Designing a nanobody against a Chloroflexota glutaredoxin domain-containing protein

How does a binder cover oily side chains while satisfying the polar groups that lie among them? This site on a glutaredoxin domain-containing protein from Chloroflexota poses that problem, mixing phenylalanines and valines with asparagines and acidic residues across strands, helices and loops.

Target sequence: MITVFTHPECEYSKMLIDDLEESGENFQNIDLLVDPEFWNSVENVCKGNRMTPLTVYEDGSHQVGYNGVASKF

Starting nanobody sequence: EVQLVESGGGLVQPGGSLTLSCAASGFTLTNTYLAWYRQAPGKKRELVAGILRVGITSYADSVKGRFTISRDNAKNSVYLQMNSLRAEDTAVYYCAAIRYSKRHGDRKFYWGQGTLVTVSS

Predicted complex (target, then binder):
């Protein structure tokens, strides 16, 4: 299952979620406004940066942003 | 029926170590975010450590470098190794499995019964 770290104020997060839903992908969405303690996980992956969206694939690989663009917090 | 059962709590001296275990039944842990929370008297329950299926972890600042979360999917179990324990680590520790949905803010918590850790001279 794909895991995405998102923020409701991030337009790129909304676009990614929309694309994943339209494609029928099985994913879960960790909302960083609701669970801000999980920023620690994002920072660990993004070399200390707070960036959304962050996609984590089942093999442990990751992708930052949507079409190369991310929000910073 | 989903059940989480913690074990490994007890009384320990400052500077000591404990390993907490949590066994799950009634569902497969491989698709859930697993976490340890704790609640000290008079305080809100707080995240201590969490782990994704793929091994990405998160730790509360207060436990970084001292605690290690791990999971064994074959045994449907999650563990918390606690080292360099301090009096302020005294709390009831709860195992949690968390299923996130696609919607923002949507999540379902499954809680264990808790195991007491007391750090005292």
């Amino acid at each position: 299952m794909i895991t995405v770290f998102t923020h409701p104020e991030c337009e790129y997060s909304k676009m990614l979620i929309d694309d994943l839903e339209e494609s029928g992908e099985n994913f879960q969405n960790i909302d960083l406004l609701v669970d801000p303690e999980f920023w620690n996980s994002v920072e660990n992956v993004c070399k200390g940066n707070r960036m959304t969206p962050l996609t984590v694939y089942e093999d442990g690989s990751h992708q930052v942003g949507y079409n190369g663009v991310a929000s910073k917090f | 029926e989903v059940q989480l059962v913690e074990s490994g709590g007890g009384l320990v001296q400052p500077g000591g170590s404990l390993t907490l275990s949590c066994a799950a039944s009634g569902f497969t842990l491989t698709n859930t975010y697993l976490a340890w929370y704790r609640q000290a008297p008079g305080k809100k329950r707080e995240l201590v450590a969490g782990i994704l299926r793929v091994g990405i972890t998160s730790y509360a600042d207060s436990v970084k470098g001292r605690f290690t979360i791990s999971r064994d999917n074959a045994k449907n179990s999650v563990y918390l190794q606690m080292n360099s324990l301090r009096a302020e680590d005294t709390a009831v520790y709860y195992c949690a499995a968390i299923r996130y949905s696609k919607r923002h803010g949507d999540r379902k918590f499954y809680w264990g019964q808790g195991t007491l850790v007391t750090v005292s001279s």

The structures and outcomes described here are all computed predictions, and none has been measured. Numbering is sequential along each chain and follows no antibody scheme. Residues belong to the nanobody unless marked as the target's. Each design is made from, and compared with, the best one so far, called the reference.

1. What does Y100D do in CDR3? The design underperforms the starting reference in silico. Y100 lies against target Q28, N29, I30 and F38 and hydrogen-bonds to target D35, whereas the aspartate version has no reliable predicted placement. Losing the ring probably removes useful packing, and the new negative charge may repel target D35.

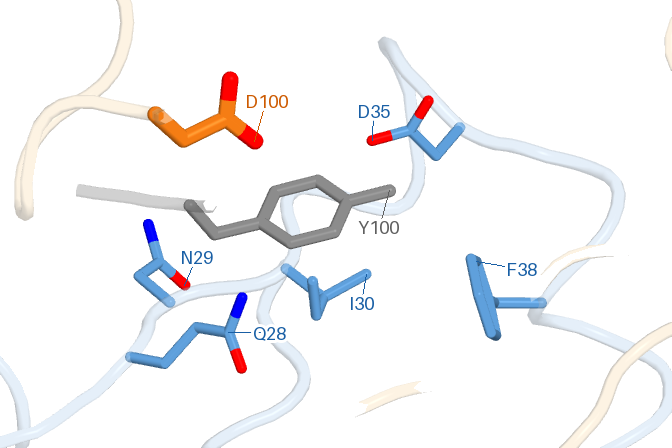
Y100D beside target Q28, N29, I30, D35 and F38, with the old side chain gray, the new one orange and target residues blue. Only one of the repeated predictions is pictured each time, with dashes for its possible hydrogen bonds; the text counts only contacts that most of the models share.

2. How do I56V in CDR2 and R107N in CDR3 fare together? The modelled interaction gets much weaker. In the reference, I56 touches target V45 and V56, and R107 forms a salt bridge with target D35. The mutant cannot be placed with confidence. Trimming a hydrophobic contact and removing a positive charge could each contribute.

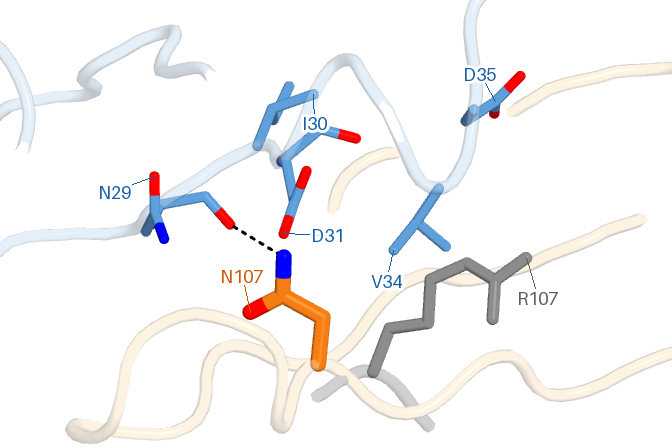
R107N near target D31, V34 and D35.

3. What follows from Y33D in CDR1 with K102S in CDR3? This design underperforms by a wide margin in silico. Y33 originally meets target F38, while K102 rests on target F27 and hydrogen-bonds through its backbone to target N29. No dependable complex emerges afterward, perhaps because short polar side chains cover those aromatic rings poorly.

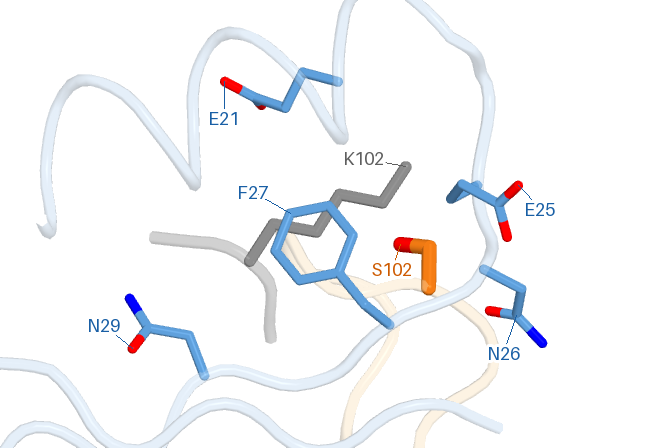
K102S laid onto the earlier design's pose, near target E21, F27 and N29.

4. Does it matter if CDR3 takes both Y100G and G105M? It does: the modelled interaction becomes far weaker, and the binding geometry is uncertain. The broad contact of the Y100 ring is removed, and G105, whose backbone hydrogen-bonds to target D31, acquires a bulky side chain. Lost packing, crowding or an altered loop shape might be responsible.

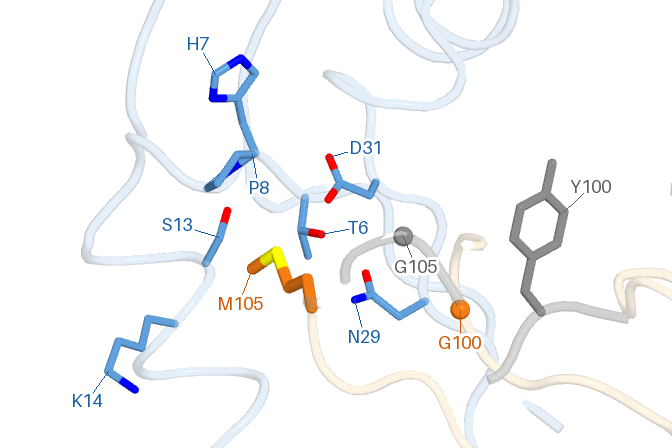
Y100G and G105M with target T6, H7, P8, N29 and D31.

5. What about I56V paired with Y100Q? The pair underperforms in silico. Valine offers less surface to target V45 and V56, and glutamine, though able to hydrogen-bond, lacks the flat ring that lies along target Q28 to I30. With no trustworthy complex and both positions changed, the loss cannot be apportioned.

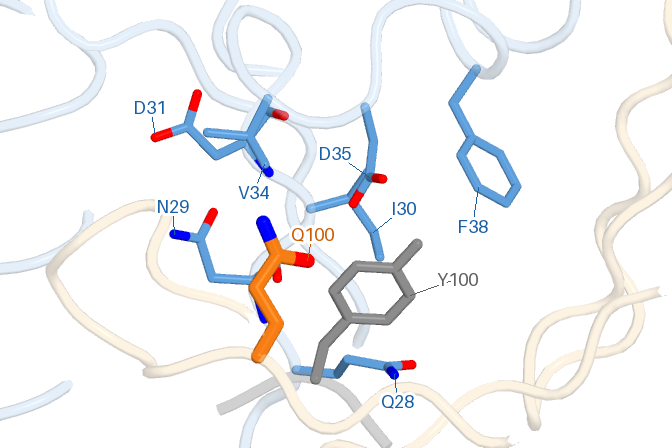
Y100Q among target Q28, N29, I30, D35 and F38.

6. How does the nanobody respond to N31R in CDR1 plus R107Q? Its modelled interaction weakens sharply. N31 only grazes target M1 and Q28 in the reference, while R107 pairs with target D35. The mutant's placement is unresolved. Losing that charge pair is a plausible cause, although the new arginine may also interfere.

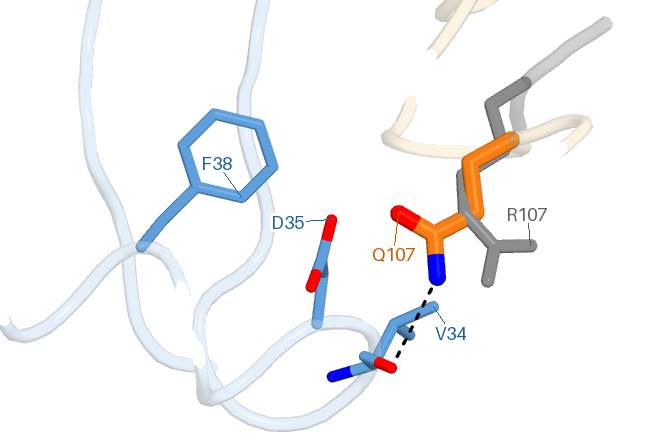
R107Q beside target V34, D35 and F38.

7. What happens with Y33F and K102M? The design outperforms the reference in silico and replaces it, carrying both mutations forward. F33 keeps the contact with target F38 and adds target I30, while Y100 loses touch with target F38. M102 retains lysine's packing against target F27 and its backbone bond to target N29. Both mutations remove a polar tip while keeping similar bulk, which may suit these hydrophobic partners, but neither is tested alone.

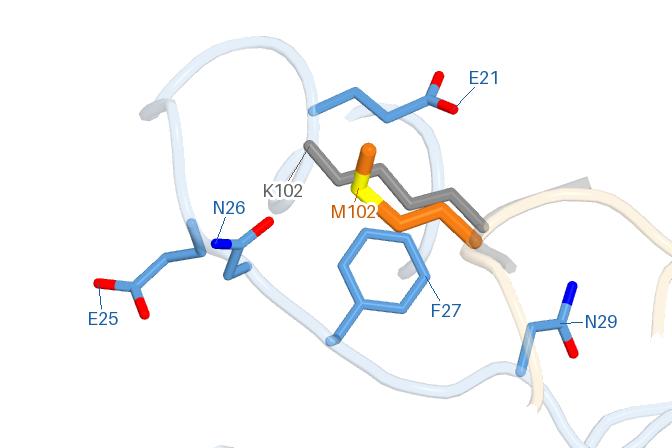
K102M near target E21, F27 and N29.

8. What is the effect of I56F in CDR2? The modelled interaction gets stronger, and this design becomes the reference. F56 keeps isoleucine's contacts with target S41, V45 and V56 and also reaches target F5, suggesting that the ring fills this largely hydrophobic patch better. Nearby, L52 shifts from target F5 to target V56. S58 trades packing against target N40 for a hydrogen bond to target S41, and T57 loses a backbone bond to target N44.

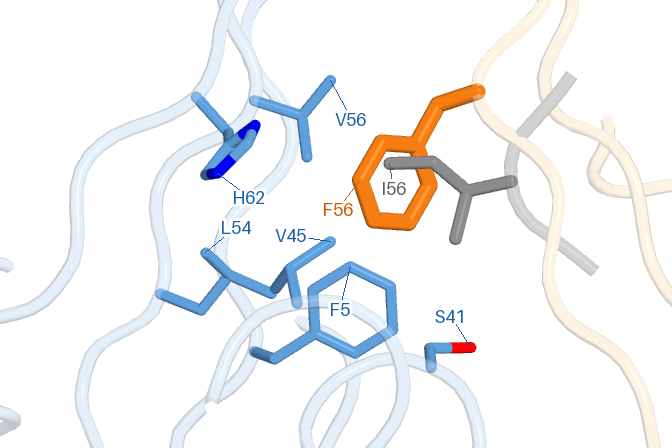
I56F among target F5, S41, V45, L54, V56 and H62.

9. On this background, how do Y100D and S101A perform? They underperform heavily in silico. Y100 in the reference spans target Q28 to I30 and bonds to target D35, while S101 shares a backbone-to-backbone hydrogen bond with target N29. The mutant has no convincing placement. Alanine could in principle keep that bond, so the aspartate, already unfavorable alone in design 1, is the likelier cause.

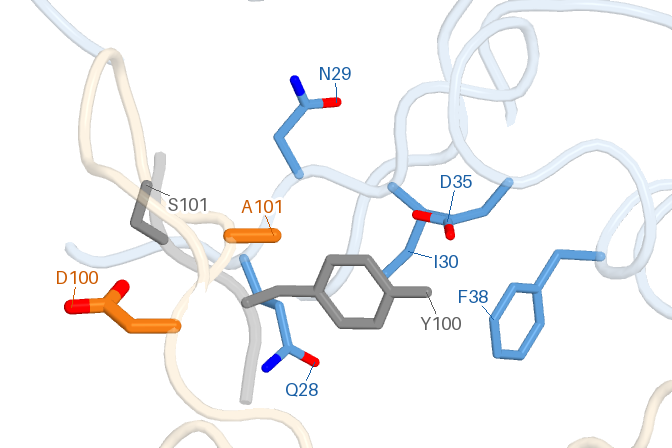
Y100D and S101A beside target Q28, N29, I30 and D35.

10. Where does M102I lead? It gives a far weaker modelled interaction. Methionine lies against target F27 with its backbone bonded to target N29, and the isoleucine version yields no reliable complex. Hydrophobicity alone seems insufficient here. Lysine and methionine are both long and unbranched, whereas isoleucine branches next to the backbone and may fit poorly.

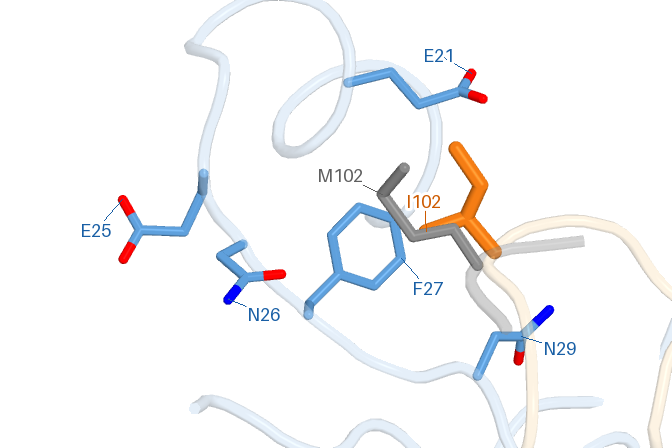
M102I near target E21, F27 and N29.

11. What does L52S change in CDR2? In silico, the design greatly underperforms the reference. Leucine contacts T3 and V56 on the target's strands, and with serine the nanobody's position becomes uncertain. A small hydroxyl-bearing side chain probably leaves that surface poorly covered.

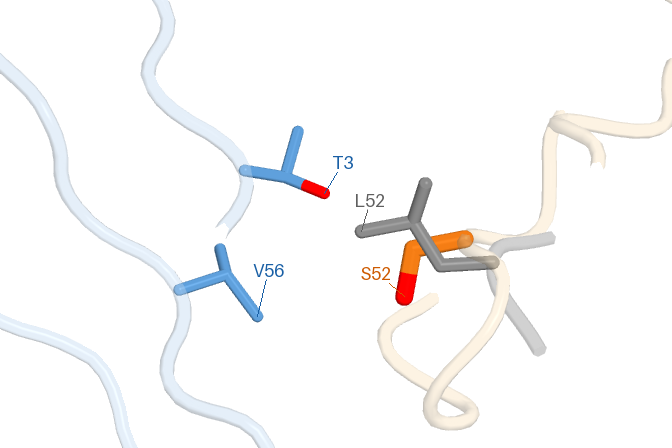
L52S laid onto the earlier design's pose, with target T3 and V56.

12. How about L52V together with H104I in CDR3? The modelled interaction is much weaker, with no well-defined complex. Valine has less reach than leucine toward target T3 and V56. H104 touches target P8, I17 and D31 and hydrogen-bonds to that aspartate, which an isoleucine side chain cannot do. Either loss could matter.

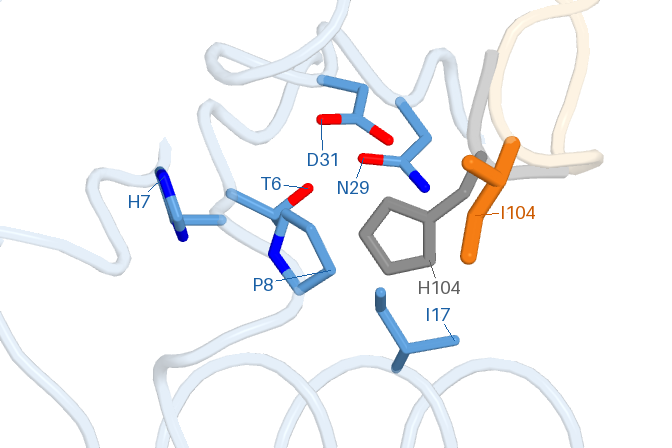
H104I among target T6, H7, P8, I17 and D31.

13. And if those positions take L52Q and H104T? This design also underperforms severely in silico, and its geometry is unreliable. Glutamine puts an amide where leucine meets target T3 and V56. Threonine can hydrogen-bond, but it may be too short to reproduce histidine's contacts with target P8, I17 and D31.

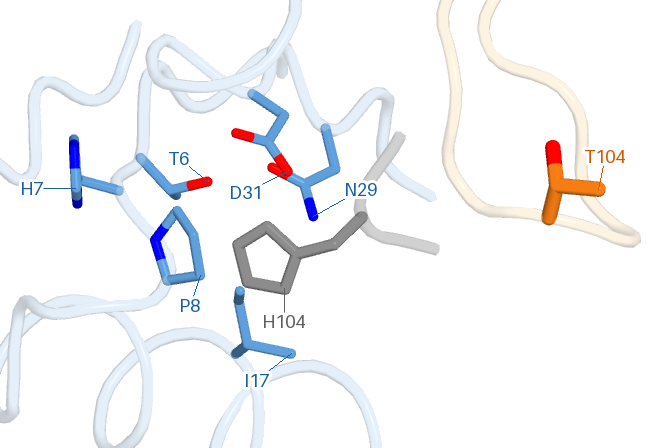
H104T laid onto the earlier design's pose, near target P8, I17 and D31.

14. What comes of L52I and S58E, both in CDR2? The modelled interaction gets weaker. I52 keeps target T3 but exchanges target V56 for target F5. Serine's contact and hydrogen bond with target S41 persist in the glutamate, which also reaches target F38, N40 and the S41 backbone. Elsewhere, N31 gains a backbone bond to target Q28, and V54 loses target E58 and G60. The added contacts may fail to repay the lost packing or the cost of bringing a carboxylate to an acidic surface.

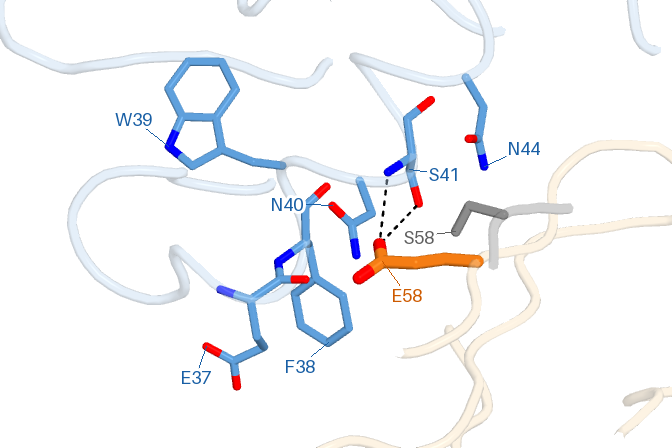
S58E beside target E37, F38, N40 and S41.

15. Does Y59R in CDR2 make a difference? Yes, it underperforms in silico. Tyrosine only brushes target N40 and N44, and arginine keeps just a glancing contact with target N40. These contacts do not explain the result.

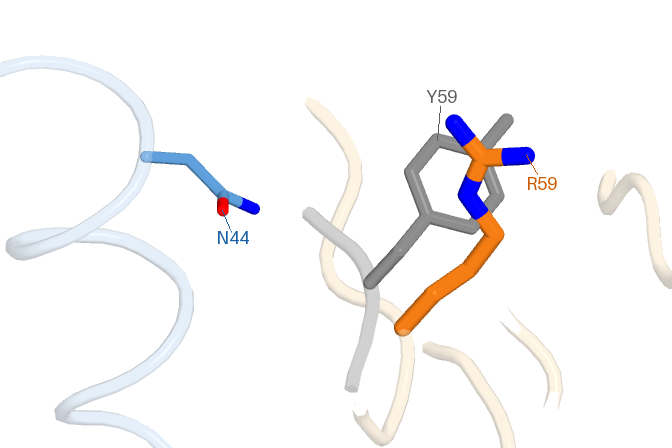
Y59R with target N44.

16. What results from S58H with R103L in CDR3? The modelled interaction weakens greatly, and no credible arrangement is predicted. S58 sits against target S41 and hydrogen-bonds to it, while R103 scarcely meets target N29. A histidine ring may crowd serine's close contact, though an effect of the leucine cannot be excluded.

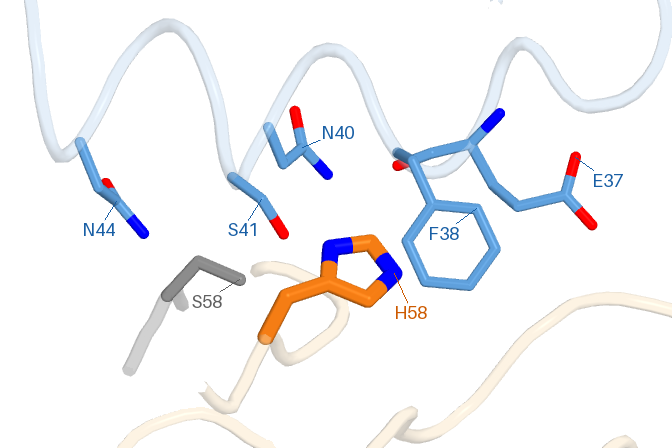
S58H near target E37, F38, N40, S41 and N44.

17. How does CDR3 fare with S101P and R107Q? The design underperforms by a large margin in silico and cannot be reliably positioned. Proline restricts the backbone and lacks an amide hydrogen, so it may disrupt the pairing of S101 with target N29. Glutamine, meanwhile, cannot supply arginine's salt bridge to target D35.

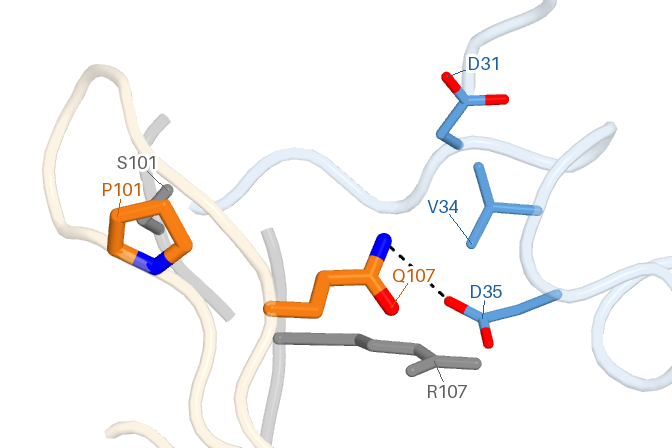
R107Q and S101P with target D31, V34 and D35.

18. What do G55P in CDR2 and R103Y bring? The modelled interaction gets much stronger, and both mutations pass into the new reference. G55 has no consistent target contact, whereas the P55 backbone hydrogen-bonds to target N44. Y103 only skims target E21 and N29, much as arginine skims the latter. F33 and L52 gain contact with target F5 as F56 loses it. N31 gains a backbone bond to target Q28, and V54 leaves target E58 and G60. Proline may hold CDR2 in a favorable shape, but its contribution cannot be separated from tyrosine's.

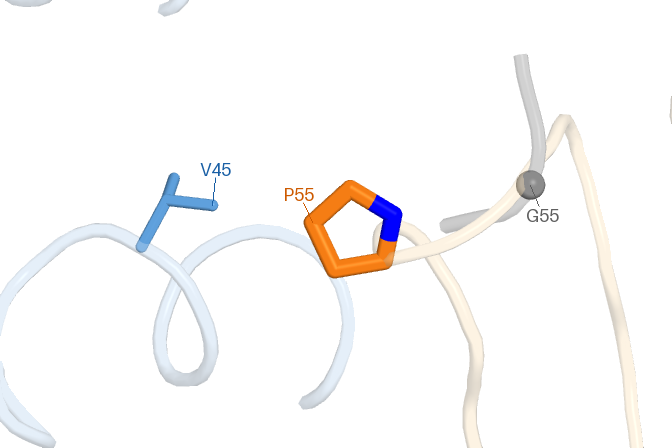
G55P near target V45, with the old binder laid onto the new pose.

19. What does G50L do in CDR2? It underperforms the reference by far in silico. Glycine makes no lasting target contact, while leucine reaches target F38, as Y100 now does too. F33 gains target T3, and S58 bonds to the backbone of target E37. However, framework residue L47 loses target F38, and L52 loses target F5 and V56. The added bulk appears to displace more valuable packing than it supplies.

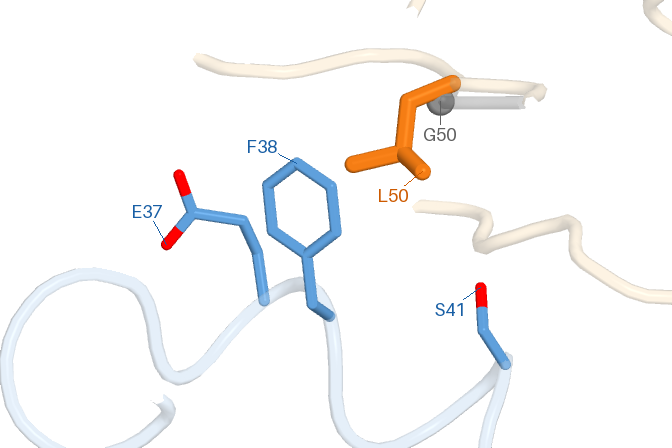
G50L beside target E37, F38 and S41.

Design 18 ranks highest in the series. It carries Y33F, G55P, I56F, K102M and R103Y, far outperforms the starting nanobody in silico, and has a confidently predicted interface.

Final nanobody sequence: EVQLVESGGGLVQPGGSLTLSCAASGFTLTNTFLAWYRQAPGKKRELVAGILRVPFTSYADSVKGRFTISRDNAKNSVYLQMNSLRAEDTAVYYCAAIRYSMYHGDRKFYWGQGTLVTVSS

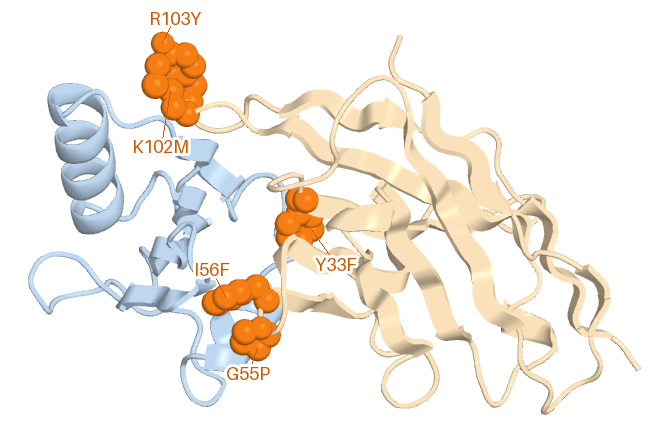
The whole final complex, with the target pale blue, the binder pale orange and side chains that differ from the start as orange spheres.

What, then, does this target want from a binder? The predictions favor closely fitted hydrophobic side chains: F33 against target F5, I30 and F38, L47 against target E37 and F38, and leucine at 52 against target T3, F5 and V56. Phenylalanine is preferred to isoleucine at 56, where it finally meets target V45, L54, V56 and H62. Around it, P55 through Y59 hydrogen-bond to the target helix bearing N40, S41 and N44, largely through their backbone, with a small serine at 58. P55 and Y103 are favored as a pair, as are F33 and M102.

In CDR3, the predictions favor tyrosine at 100 along target Q28 to I30, a backbone at 101 free to pair with target N29, and a long unbranched side chain at 102 against target F27. The best design also keeps H104 and G105 bonded to target D31 and R107 paired with target D35, although these positions, like 58 and 101, are only mutated alongside others. The clearest things to avoid, each predicted to weaken the interaction on its own, are aspartate at 100, isoleucine at 102, serine at 52, arginine at 59 and leucine in place of glycine at 50.